The target was the molybdopterin synthase sulfur carrier subunit from Gemmataceae: MTQVLVHLRLFAVFRDTLGADLIPVELPAGSTVADLRQALYCRWPTLRNLLERSAIAINQEYASDNHVLSSGDEAALIPPVSGGQPFSPIP

The starting binder was a nanobody, numbered here sequentially along its chain: QVQLQESGGGLVQPGGSLRLSCAASGDFSSIDYVGWYRQAPGHQRELVAVKSSSGITAYTESVKGRFTISRDNARKMVYLQMNSLKPEDTAVYYCNALREIPTRGGTVPYNYWGQGTQVTVSS

All structures and binding changes described here were computed predictions, not measurements.

In the first trial the binder was changed by I56W, and what followed was a large drop in predicted binding. I56, in CDR2, had rested against Q3 and L5 on a strand of the target. With tryptophan there, the complex could not be modelled reliably. The indole was probably too bulky for a spot that accommodated a compact aliphatic side chain.

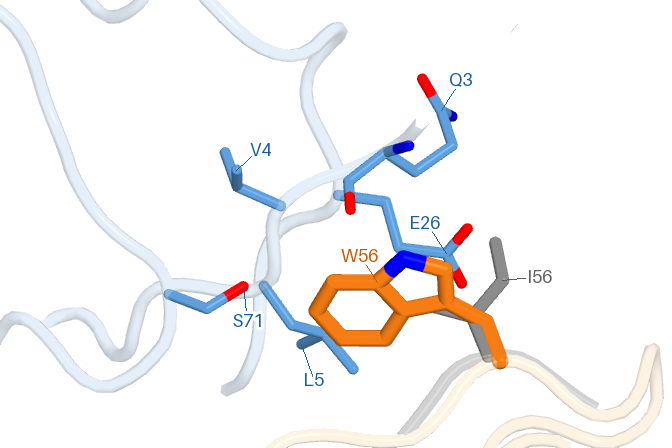
I56W laid onto the earlier pose, with the old side chain in gray, the new one in orange and target Q3, V4, L5, E26 and S71 in blue. Dashes in these pictures mark polar contacts in a single prediction; the text goes by what most predictions agree on, which may be fewer bonds.

The prediction for N111Y placed it below the parent sequence, which was still the starting design. N111, in CDR3, had only grazed target A20 and L22, yet the tyrosine variant had no dependable binding mode. This edge of the interface may have had little room for a ring.

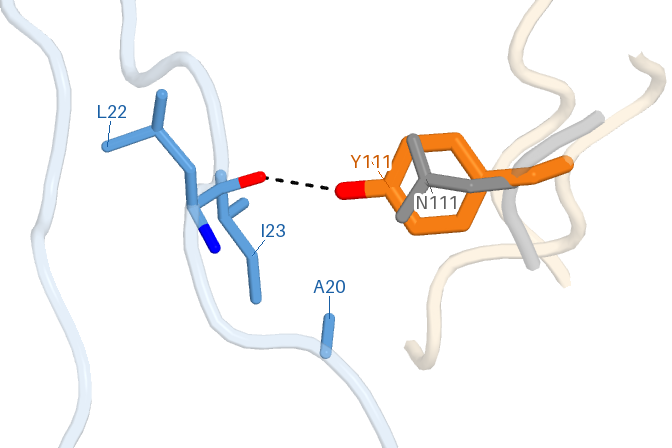
N111Y beside target A20, L22 and I23.

Variant Y59P behaved as a much improved binder in the prediction and became the parent sequence. Y59, in CDR2, had brushed target S71 and G72, and proline brushed only G72, so the local contacts explained little. Elsewhere, binder S52 and S54 gained hydrogen bonds to target E26, and framework L47 met target L22, while framework Y37 and R45 let go of target H7 and R9, respectively. Proline restricts the backbone, and it may have settled CDR2 into a better fit.

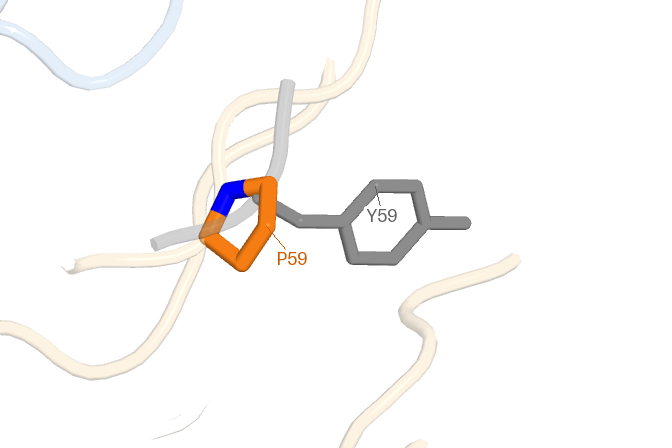
Y59P, with no target residue close enough to be drawn.

The next substitution, G106I, enhanced predicted binding and was carried forward. G106, in CDR3, had made only glancing contact with target R43, W44 and P45. Isoleucine nestled against target L18, W44 and L47, and new backbone-to-backbone hydrogen bonds joined binder G105 to target T46 and binder T107 to target R43. Another T107 bond to R43 was lost, as was the packing of binder P109 against target A20. Covering the hydrophobic patch and pairing the backbones probably outweighed those losses.

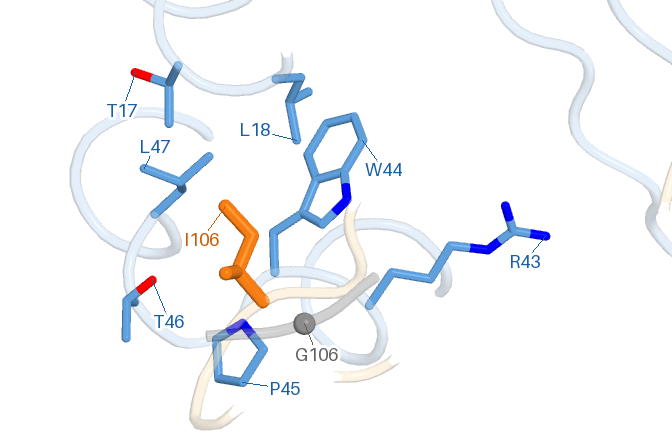
G106I among target T17, L18, R43, W44, P45, T46 and L47.

Modelling put G105L+T107V far below the parent sequence. V107 kept its backbone hydrogen bonds to target R43 and W44 and added packing against R43. L105, however, exchanged the glycine's hydrogen bonds to target T46 for simple packing, and binder I106 lost touch with target L47. The loop may have needed the conformational freedom of glycine, although this trial could not separate the two substitutions.

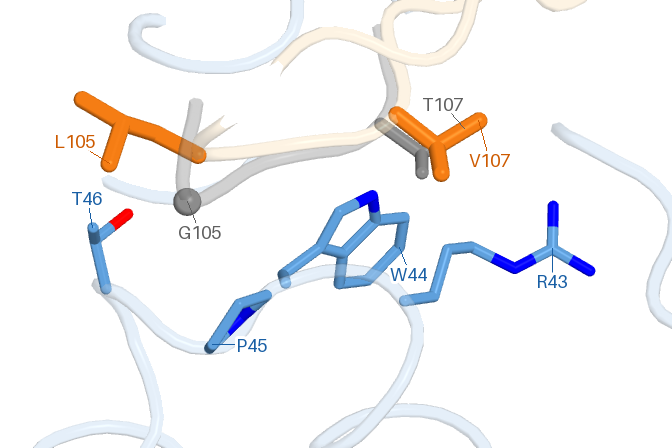
G105L+T107V with target R43, W44, P45 and T46.

Variant E100L+P109D was predicted to be a severely compromised binder. In the parent's CDR3, E100 had formed a salt bridge with target R43, and P109 had lain against target L18 and I23. The variant could not be placed on the target with confidence. It removed a charge that had a partner and introduced one beside nonpolar side chains, and either change could have been costly.

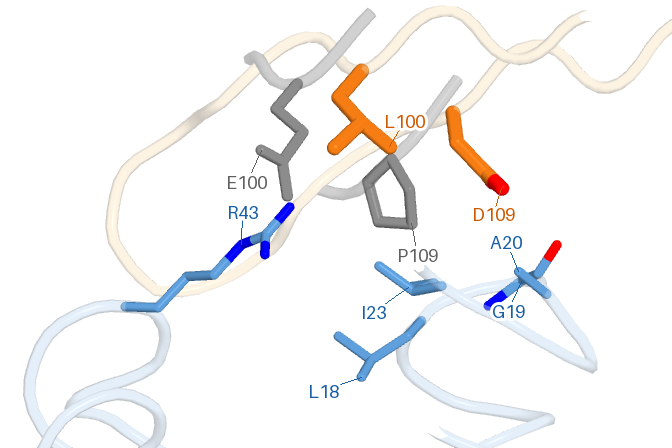
E100L+P109D near target L18, G19, A20, I23 and R43.

Changing the binder by S52P sharply impaired computed binding. S52, in CDR2, had been hydrogen-bonded to target E26, and no trustworthy complex emerged after the substitution. Proline has neither a hydroxyl nor a backbone NH to offer a carboxylate, and its ring may also have distorted the loop.

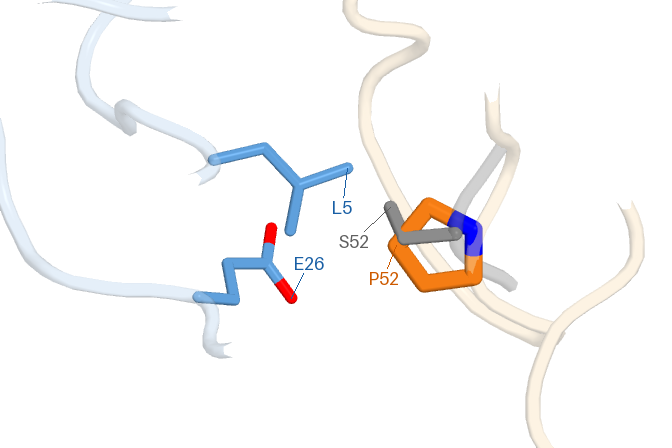
S52P beside target L5 and E26.

The calculation placed A58N+P109F far below the parent sequence. Both original residues had made nonpolar contacts, A58 in CDR2 with target L5 and P109 with target L18 and I23. The variant's position on the target was too uncertain to interpret. A polar amide may have suited the leucine poorly, or CDR3 may have missed the rigidity of proline.

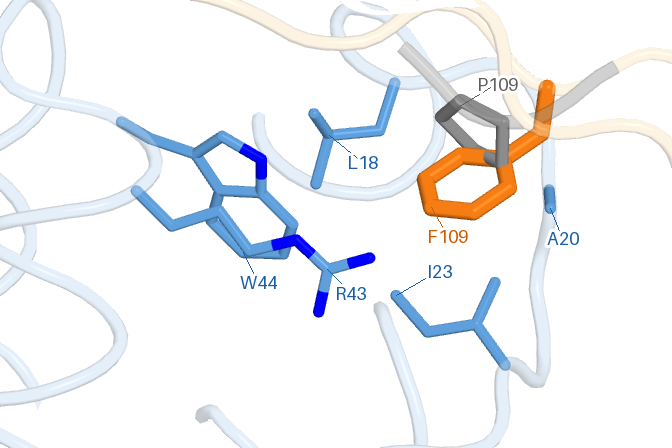
P109F, from A58N+P109F, with target L18, A20, I23, R43 and W44.

Variant P109Y+N111Q behaved as a much weaker binder in the prediction. Y109 kept the contacts with target L18 and I23, reached W44, and hydrogen-bonded to R43 and the L18 backbone, while Q111 leaned on target A20. Binder Y33 gained a hydrogen bond to target E26, and binder L98 packed against target P24. Against this, binder S52 lost its bond to E26, and binder T107 lost its backbone pairing with R43. The added contacts may have displaced more valuable ones, but the structure gave no clear explanation.

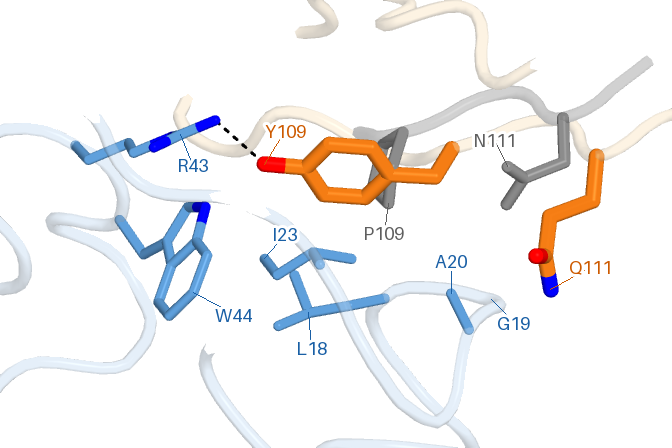
P109Y+N111Q with target L18, G19, A20, I23, R43 and W44.

With S54E+V108W came a steep fall in expected binding. S54, in CDR2, had hydrogen-bonded to target E26, whereas V108, in CDR3, had only skimmed target L18. No convincing arrangement was found for the variant. Repulsion between the new glutamate and E26 was a plausible cause, though the bulk of the tryptophan could also have contributed.

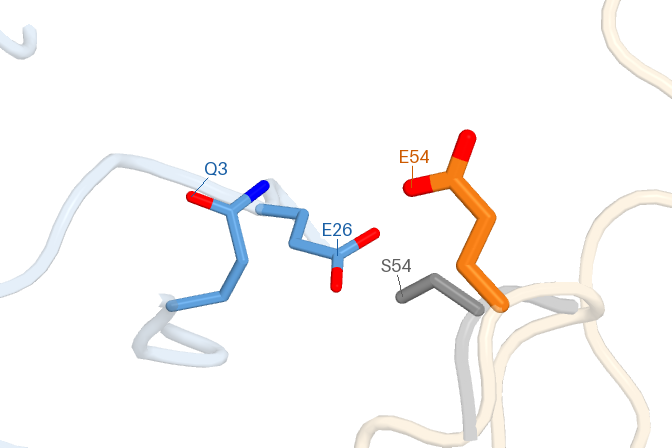
S54E, from S54E+V108W, laid onto the earlier pose near target Q3 and E26.

S52D also came out far below the parent sequence in predicted binding. The serine hydroxyl that had bonded to target E26 was gone, and the binding mode became uncertain. Aspartate is small and polar, but it normally cannot donate a side-chain hydrogen bond and would repel a glutamate. Together with S52P, this suggested that the position needed a donor.

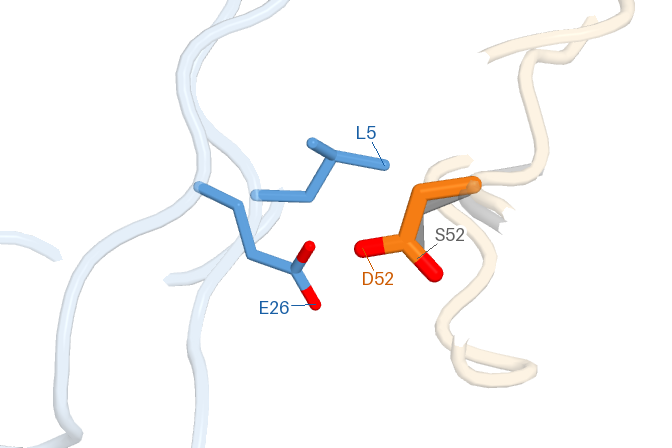
S52D laid onto the earlier pose beside target L5 and E26.

Variant S54V was modelled as a greatly compromised binder. Valine lost the hydrogen bond to target E26 and scarcely reached that residue, although binder Y33 now packed against it. Because this single substitution added no charge, it pointed to the value of the serine hydroxyl itself, which S54E had also removed.

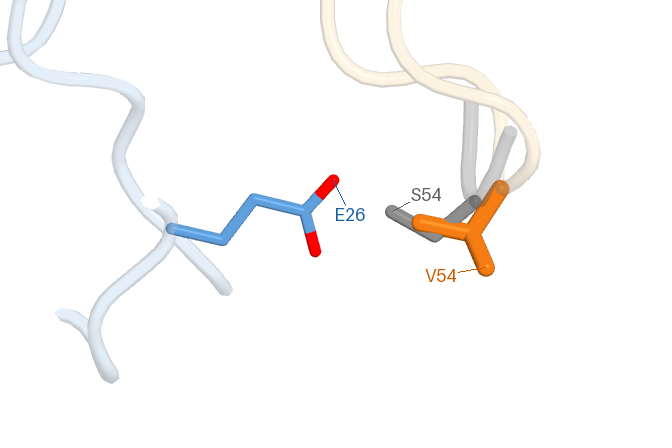
S54V next to target E26.

The binder was next changed by P109S+N111Y, and predicted binding was heavily impaired. P109 had covered target L18 and I23, with N111 lightly touching target A20, but the variant gave no reliable complex. N111Y had already been unfavorable in an earlier background, so the serine could not be assigned the blame. Every variant lacking P109 had fared badly, though each had carried a second substitution.

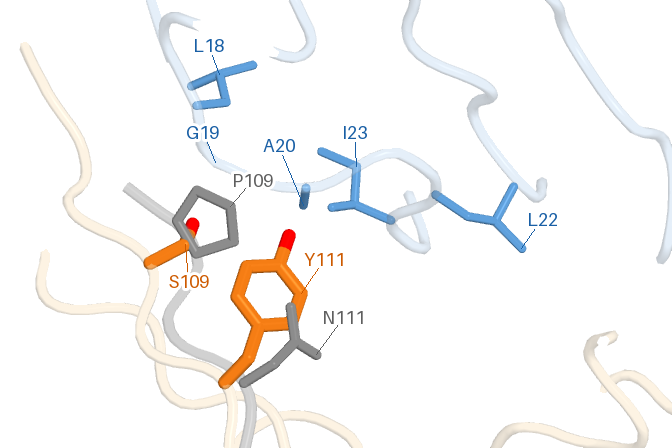
P109S+N111Y laid onto the earlier pose near target L18, G19, A20, L22 and I23.

Modelling placed V50W above the parent sequence, and the substitution was kept. V50, in CDR2, had contacted target L5, H7 and P24. Tryptophan gave up L5 but spread across H7, L22, I23 and P24. Binder A58 gained contacts with target H7 and S71, and binder I56 shifted from target L5 to V4. The face of these strands apparently offered a surface broad enough for an indole.

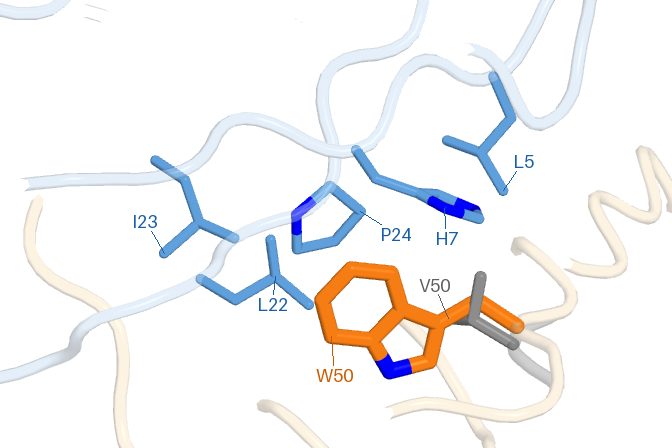
V50W against target L5, H7, L22, I23 and P24.

Variant G105M behaved as a far poorer binder in the calculation. Methionine lay against target T46 and retained a hydrogen bond to it, but the backbone-to-backbone pairing disappeared, as did the bond from binder T107 to target W44. Leucine had broken the same pairing. This time the substitution stood alone, which strengthened the inference that glycine let the two main chains meet.

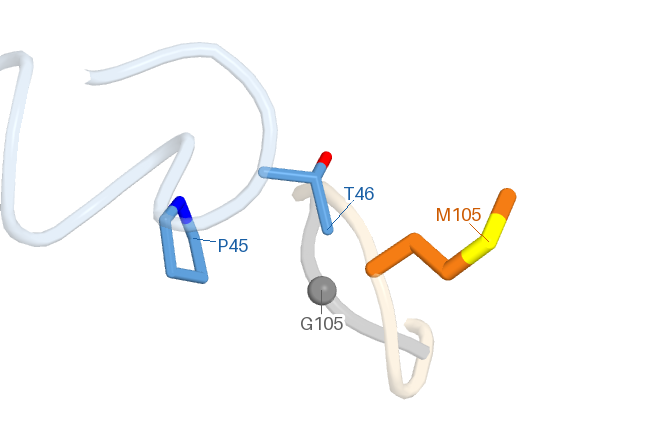
G105M beside target P45 and T46.

Introducing K51L had no net effect on predicted binding, and the parent sequence was retained. Lysine and leucine at this CDR2 position both made only marginal contact with target L5, so the positive charge seemed to contribute little to the interface.

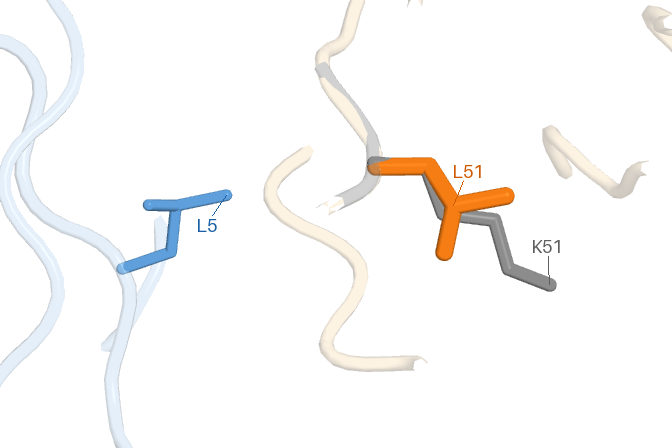
K51L near target L5.

The prediction for K51I put it level with the parent sequence, which again stayed in place. Like lysine, isoleucine merely grazed target L5. A beta-branched side chain apparently found no more to engage there than leucine had.

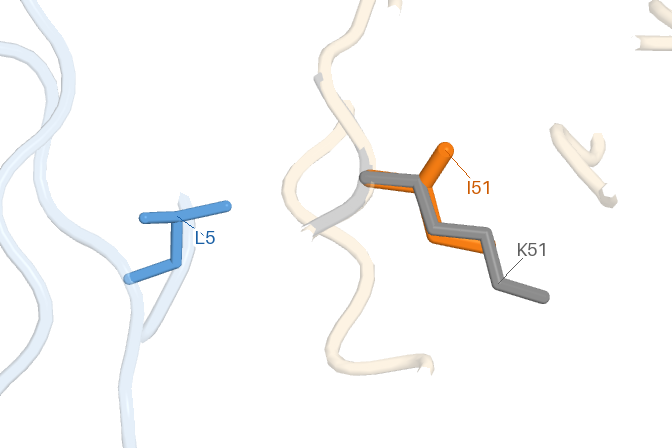
K51I near target L5.

Variant K51I+L98I was predicted to be an improved binder and became the parent sequence. Position 51 still only brushed target L5, and I98, in CDR3, sat against target P24 as leucine had. Since K51I alone had been neutral, the gain probably came from L98I, by itself or in concert with I51. The unchanged contacts did not reveal why.

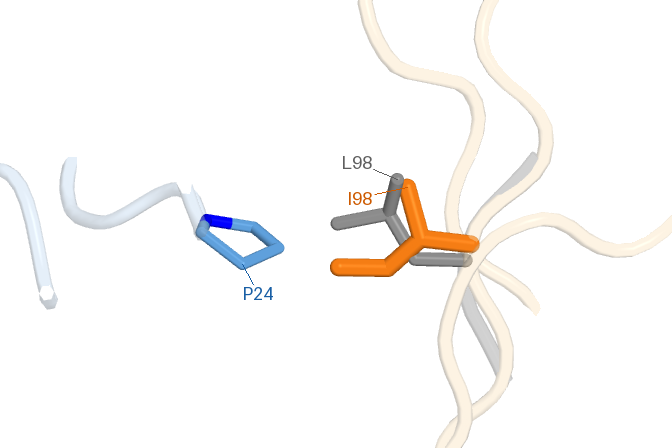
L98I, from K51I+L98I, against target P24.

When the binder was changed by W50F, computed binding declined, so tryptophan stayed. Phenylalanine held on to target H7 and P24 but no longer reached L22 or I23. Framework Y37 picked up target L22, while binder A58 lost its packing against target H7. Like valine, the smaller ring seemed to cover this surface less well than the indole.

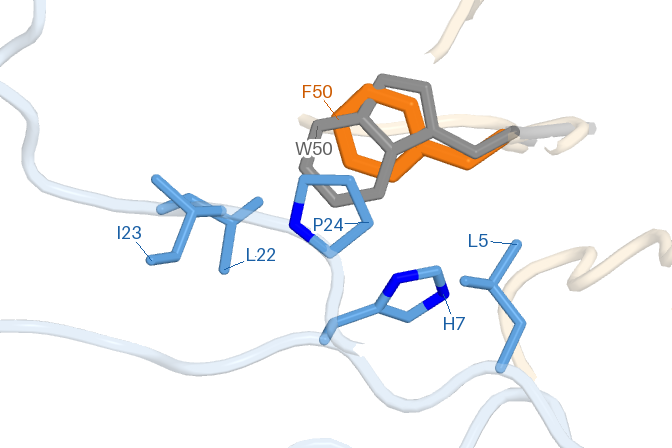
W50F with target L5, H7, L22, I23 and P24.

The best design overall carried V50W+K51I+Y59P+L98I+G106I. Its interface was modelled with confidence, and it was predicted to bind far better than the starting nanobody.

Its sequence was: QVQLQESGGGLVQPGGSLRLSCAASGDFSSIDYVGWYRQAPGHQRELVAWISSSGITAPTESVKGRFTISRDNARKMVYLQMNSLKPEDTAVYYCNAIREIPTRGITVPYNYWGQGTQVTVSS

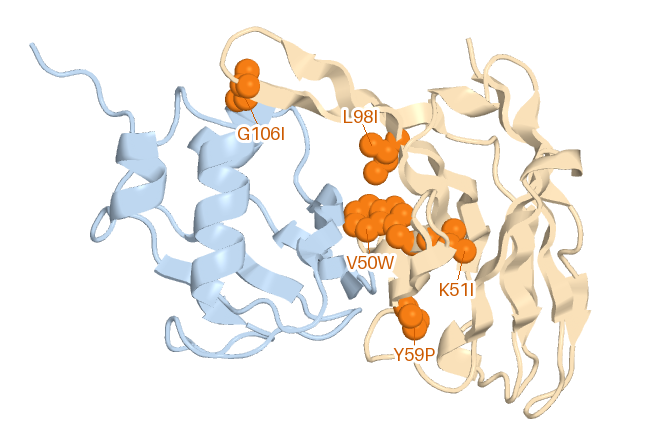
The final complex, with the target in pale blue, the binder in pale orange and the side chains that differ from the start as orange spheres.

Taken together, the predictions favored a binder that covered two largely nonpolar areas of the target. On the strands, tryptophan was the best residue tried at binder position 50, spanning target H7 and L22 through P24, with support from binder Y33, L47, I56, A58 and I98. At the patch formed by target L18, W44 and L47, the preference was for a branched hydrophobic side chain at binder position 106, with V108 and P109 adding cover over L18. Proline at binder position 59 helped, apparently indirectly, and position 51 tolerated either lysine or an aliphatic residue.

Around that packing, the predictions favored small hydrogen-bond donors at binder positions 52 and 54, facing target E26, and glycine at 105, where the CDR3 backbone paired with target T46. Binder T107 and the acidic E100 both engaged target R43 and seemed worth keeping, although they, like P109, were never changed alone. The changes to avoid were acidic or nonpolar replacements for the two serines, large side chains at 105, bulky aromatics at 56 or 111 and, more tentatively, any loss of the proline at 109.